Q: A tryptophan sits in the middle of the helical site on this target, a calponin-homology (CH) domain-containing protein from Neoptera. I have an 89-residue minibinder to go with it.

Target: MSASRRVDDLFEDLRDGHNLLSLLEVLSGEHLPREKGKMRFHMLQNAQMALDFLRYKKIKLVNIRAEDIVDGNPKLTLGLIWTIILHFQN

Starting binder: GPSLESPEAAKEFIKAIADAMIEAMKDPDLLKDAIEWTAEYLEEGGVFSEKARKLLKKLLKAHKKSGGKVPEEVYELAKKFLKALVDEQ

Here is the predicted structure of the unmutated complex.
């Protein structure tokens, strides 16, 4: 199973907010709460919690909303990941 | 999906995402946006390692010379820059 095929799956997994919150927990060393429900409302709350955490860390985010993450907006999701990489390198 | 509960798993996830981003930067609009996000990071007082800084300087020069396009030289520099960000320890 190639890394490229795995990457597509991993990118898709960011849309529900859980993997994004887990990634930020690992990178920051801080605990981030999350909703366990599976409905769109819960996905939006988890994505919003991730965005709020980044803003709490004083990381400027450009025009990205929780809906953009959950709906898989390619440009805004890539911009979010790029921003995370820049601020949390390695 | 993969577990992101360890530093090792998080590094693997970031590298996998970096590979996807590298492919996306063949698109001139996305590379331009990535450069703008990098500029914003620097305006906020962000720092880079010496290796990443040298690659960014080369990337910005080549990108400007190309008129904002993504010829092979620009793409290879963008790839090296992103890999330097992900690989830095």

How do they fit together?

A: That tryptophan, target W82, is surrounded by binder helices 1, 2 and 4. Binder helix 1 also covers target L23 and V26, while binder D33 forms a salt bridge with target K75. All structures and binding outcomes here are computed, not measured.

Q: Call the best design so far the reference, with every change made to that binder. What does E40Q do?

A: Predicted binding is about the same, so the reference stays. This helix 2 residue only grazes target V62 as glutamate and target K60 as glutamine, which suggests its charge matters little.

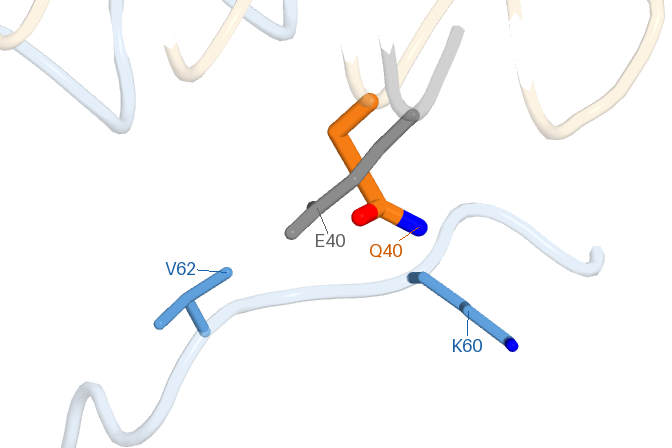
E40Q beside target K60 and V62, with the old side chain gray, the new one orange and target residues blue. The close-ups each come from a single predicted structure, whose polar contacts are dashed; the discussion ignores those that don't recur across predictions.

Q: What about P2V+M25Y?

A: The modelled interface is no better or worse, and neither change is kept. Binder loop position 2 still brushes target N19, adding a slight touch on target D13. In helix 1, tyrosine lies against target W82 just as methionine does.

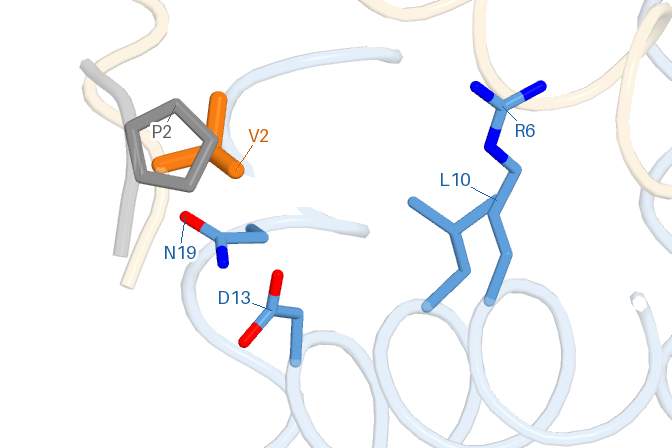
P2V near target R6, L10, D13 and N19.

Q: And A24L+F81L?

A: Predicted binding holds level, leaving the reference in place. Binder L24 reaches target V7 from helix 1, but position 81 in helix 4 loses its hold on target W82. A gain and a loss may cancel, though the pair cannot show that.

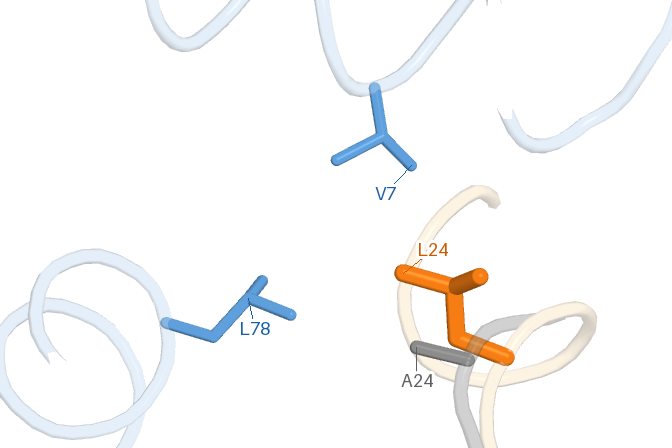
A24L with target V7 and L78.

Q: How does F81Y fare?

A: Predicted binding is much stronger, and this design becomes the reference. Phenylalanine rests on target W82, whereas tyrosine also reaches target L86 and Q89. The binder shifts, bringing its F13 against target N19 and S22. Tyrosine plausibly suits this spot because it keeps an aromatic ring beside the tryptophan and offers a polar tip near the glutamine.

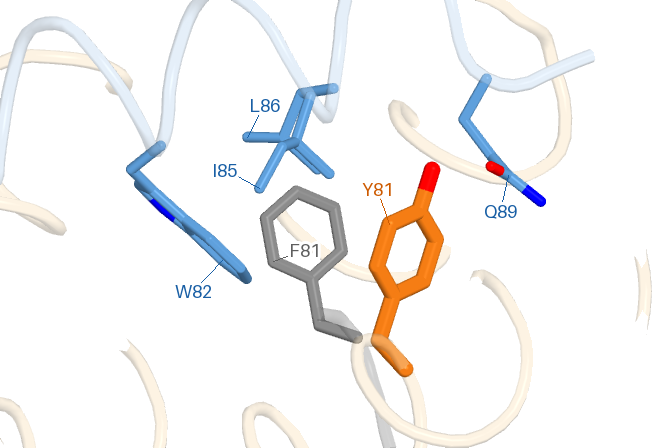
F81Y with target W82, I85, L86 and Q89, the old binder overlaid on the new pose.

Q: What happens with F13S+L30Y?

A: The modelled interface deteriorates sharply, so both are dropped. In helix 1, binder F13 covers target N19, S22 and L23, while serine finds no lasting partner. In helix 2, tyrosine keeps target K75 but trades target F11 and P74 for L78, and the binder moves. Lost nonpolar packing at either position could be responsible.

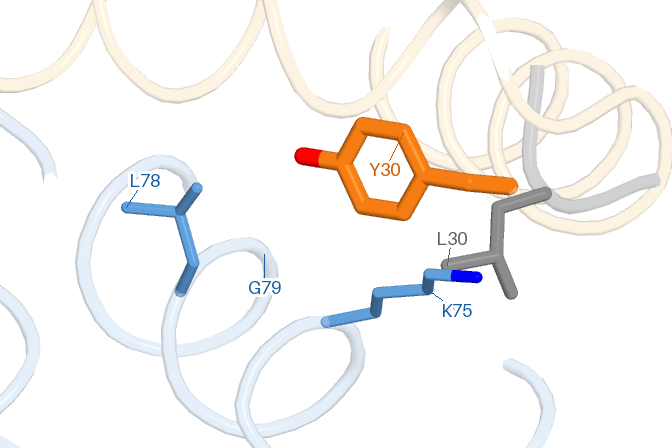
L30Y with target K75, L78 and G79, the old binder overlaid on the new pose.

Q: And A34V+T38S?

A: This pair is expected to hurt badly and is not kept. Both sit in helix 2. Valine retains target W82 but loses target L78, and serine only skims target W82 and L86, where threonine fits against both and T83. Added bulk at one position or a missing methyl at the other may spoil a close fit.

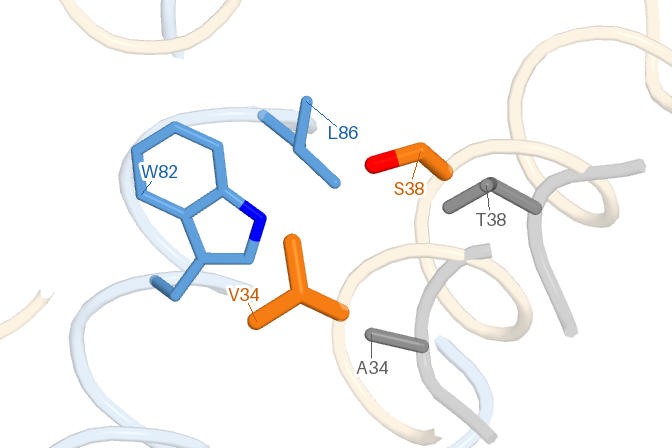
A34V+T38S with target W82 and L86, the old binder overlaid on the new pose.

Q: What does L31Y+Y81N give?

A: It is predicted to bind far more weakly, so the reference stands. Binder position 31 hardly reaches target L78 with either residue. Binder N81 hydrogen-bonds to target Q89 but gives up the ring's packing against target W82 and L86, which seems the likelier cause.

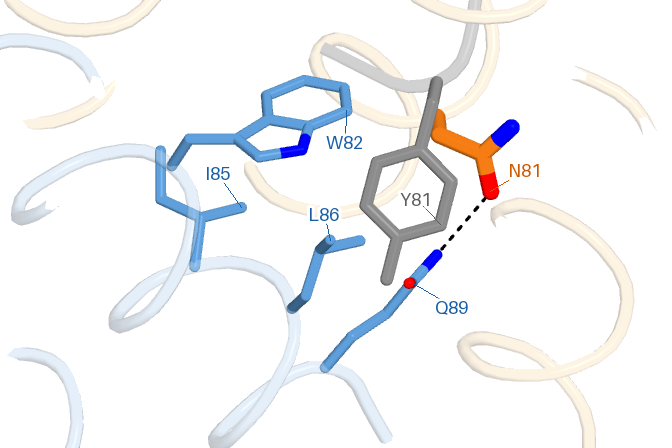
Y81N with target W82, I85, L86 and Q89.

Q: What about Q89L, at the binder's C-terminus?

A: Predicted binding is much weaker, and the design is set aside. The glutamine lightly touches target V26 and L27, while leucine settles against target Q89. The binder repositions, its M25 and A34 leaving target L78 and its L30 leaving target F11. Those distant losses may outweigh the gains.

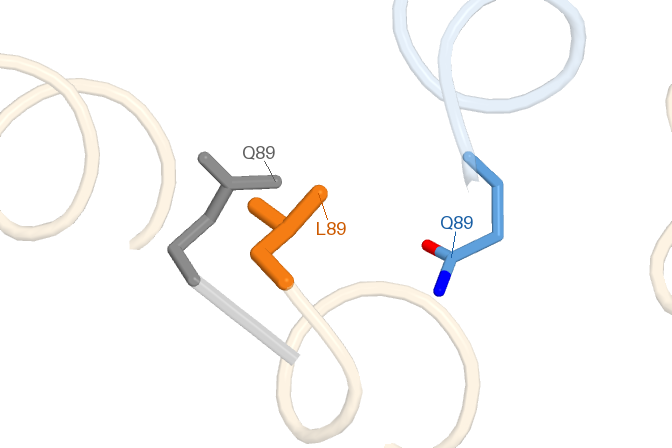
Binder change Q89L with target Q89, the old binder overlaid on the new pose.

Q: And D33N+L82F?

A: The modelled interface deteriorates greatly, and neither carries forward. Asparagine stays against target K75 but cannot form the salt bridge. In helix 4, phenylalanine meets target W82 and I85 as leucine does, while binder M25 loses target L78. Either the missing charge or the larger side chain could be the cost.

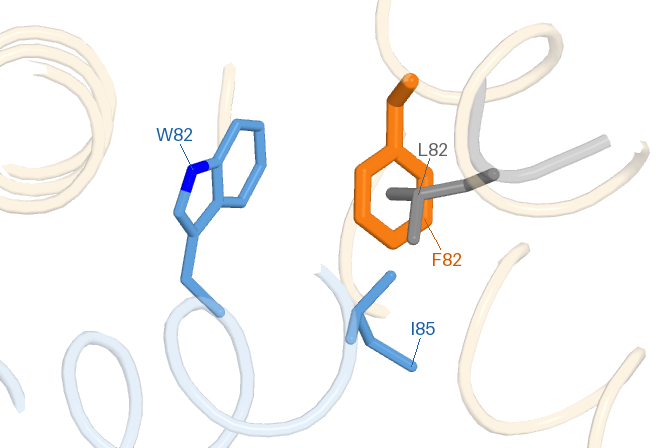
L82F against target W82 and I85.

Q: How does A16S do?

A: Predicted binding is essentially unchanged, so the reference stays. Alanine in helix 1 just grazes target V7. Serine lies against target R6 and V7 and hydrogen-bonds to the V7 backbone, but those added contacts bring no clear benefit here.

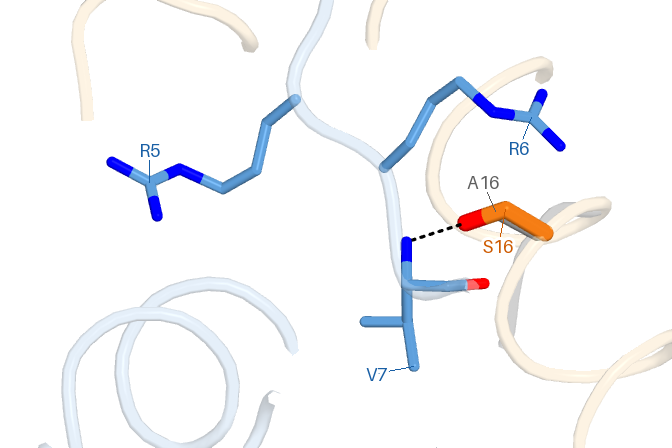
A16S beside target R5, R6 and V7.

Q: What about I17M+F48K?

A: This design is predicted to bind much more weakly and is dropped. In the loop after helix 2, binder F48 covers target T83, L86 and H87, whereas lysine holds nothing steadily. Methionine in helix 1 leaves target V7 and reaches target L10, I81 and I85, and the binder shifts. Losing the ring's cover or accommodating the longer methionine could each explain it.

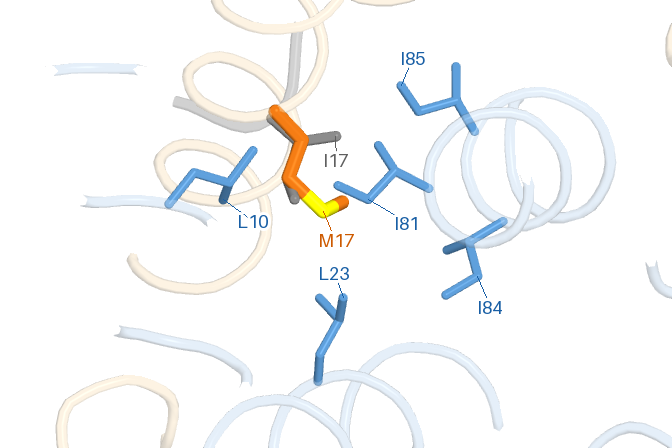
I17M with target L10, L23, I81, I84 and I85, the old binder overlaid on the new pose.

Q: And W37I+Q89L?

A: The modelled interface improves, and both changes enter the reference. In helix 2, binder W37 spreads over target I64, L76, G79 and L80, while isoleucine keeps only G79. The binder resettles, with its L89 among target L27, I85, F88 and Q89, its Y41 hydrogen-bonded to the target L86 backbone, and its E44 forming a salt bridge with target K60. Since Q89L alone is expected to hurt, the smaller residue at 37 may permit a pose in which the leucine finds a nonpolar patch.

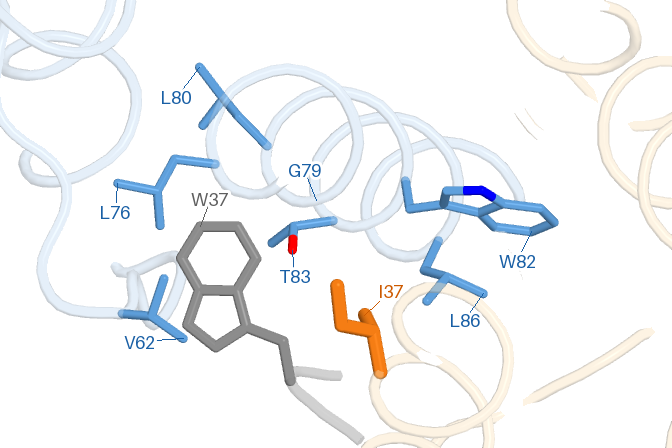
W37I with surrounding target residues, including L76, G79, L80 and W82.

Q: What does A16S+V47K do?

A: It is predicted to bind more tightly and becomes the reference. Binder S16 again bonds to the target V7 backbone, where alanine has no lasting contact. Binder loop position 47 bonds to target Q89 through its backbone with either side chain, so the contacts do not explain what lysine adds. A16S alone is neutral on an earlier reference, which leaves the credit unresolved.

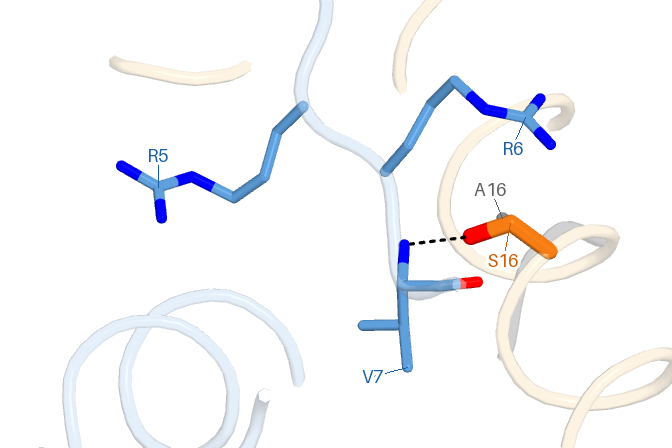
A16S with target R5, R6 and V7.

Q: And S3P+K47S?

A: Predicted binding is far weaker, so neither is kept. Binder loop position 3 has no stable partner either way, but position 47 loses its bond to target Q89. The binder moves, and its S16 loses the bond to target V7. Either change might act by altering the shape of a loop.

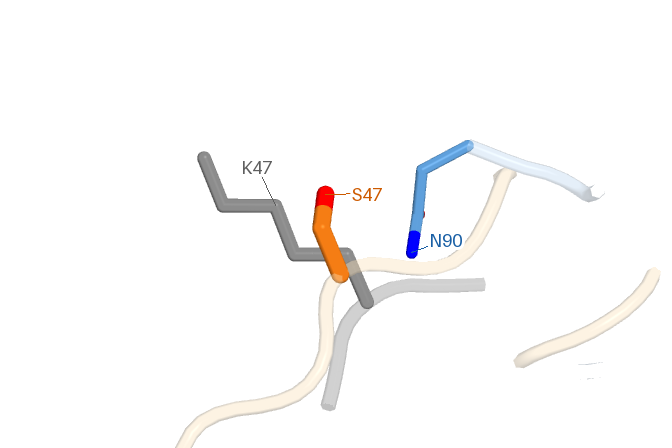
K47S near target N90.

Q: How about D33N+F48L?

A: The modelled interface comes out about even, and the reference is unchanged. Binder N33 replaces the salt bridge with a hydrogen bond to the target K75 backbone, so the charge appears dispensable in this setting. Binder position 48 only brushes target L86 and Q89 with either residue.

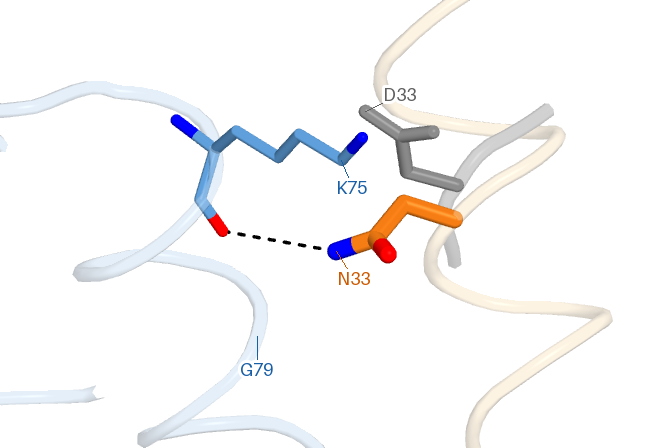
D33N with target K75 and G79.

Q: And F48M?

A: It is expected neither to help nor to hurt, and is not adopted. Methionine skims target L86 and Q89 as phenylalanine does. In this pose the position seems peripheral enough to accept another nonpolar side chain.

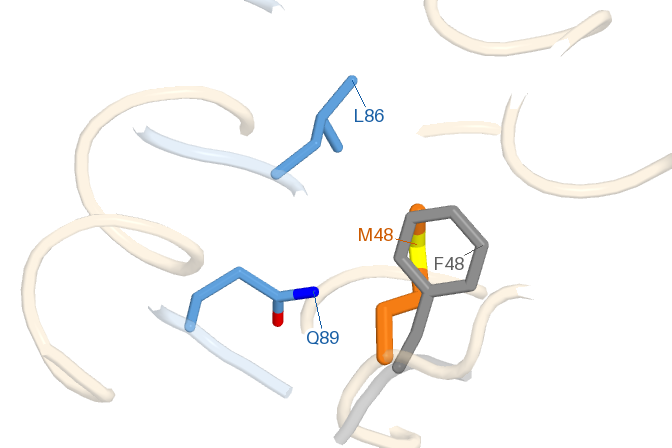
F48M near target L86 and Q89.

Q: What happens with A20M+L89V?

A: The modelled interface deteriorates severely, and both are rejected. In helix 1, alanine sits against target L10, and methionine extends to target V7 and D8 as well. Valine loses the terminal leucine's hold on target L27, F88 and Q89. The binder shifts, and its Y41 comes off target L86. Crowding at 20 and insufficient reach at 89 are both plausible.

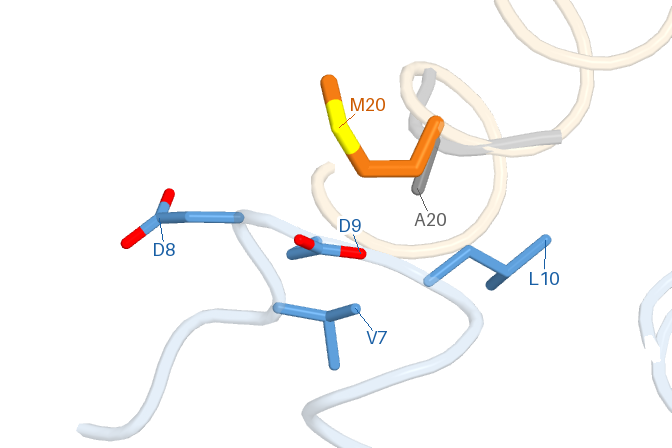
A20M with target V7, D8, D9 and L10.

Q: And A24I+D33N?

A: Predicted binding is much weaker, so the reference stays. Binder A24 rests on target F11, while isoleucine meets target V7 and L78 instead, and binder F13 loses target R5 and S22. Binder N33 gives up the salt bridge to target K75 with no backbone bond in exchange. Because D33N is tolerated alongside F48L, the isoleucine is a suspect, but its effect is not isolated.

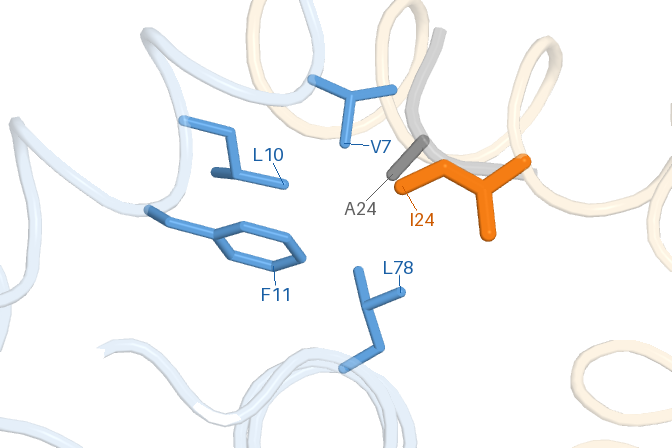
A24I with target V7, L10, F11 and L78.

Q: Which design is best overall?

A: The one carrying A16S+W37I+V47K+F81Y+Q89L, which is predicted to bind much more tightly than the start, with a confidently modelled interface.

Its sequence: GPSLESPEAAKEFIKSIADAMIEAMKDPDLLKDAIEITAEYLEEGGKFSEKARKLLKKLLKAHKKSGGKVPEEVYELAKKYLKALVDEL

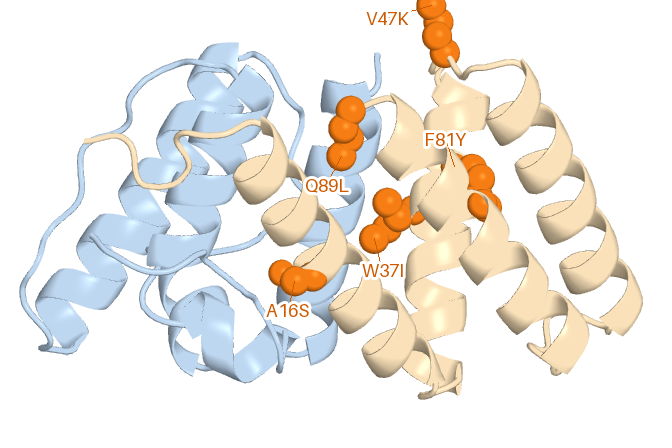
The whole final complex, with the target pale blue, the binder pale orange and side chains that differ from the start as orange spheres.

Q: So what does this target want from a binder?

A: The predictions favor a largely nonpolar enclosure for target W82, built from binder M21, M25, A34, Y81, L82 and L85. Tyrosine at 81 has the clearest support from a single change. Beside that core, binder F13 offers a ring to target L23 and its neighbors, and binder L30 covers target F11 and P74. Leucine at binder position 89 is favored together with isoleucine at 37, but not with tryptophan there.

Around the rim, the favored model has hydrogen bonds from binder S16 and Y41 to the target backbone, and from the binder K47 backbone to target Q89. Binder D33 pairs with target K75, though asparagine can sometimes stand in.

The predictions disfavor designs that put small polar residues at binder 13 or 81, enlarge the alanines at 20 or 34, trim T38, K47 or L89, or place lysine at 48. Each of those warnings comes from paired changes, so none is pinned on one residue alone.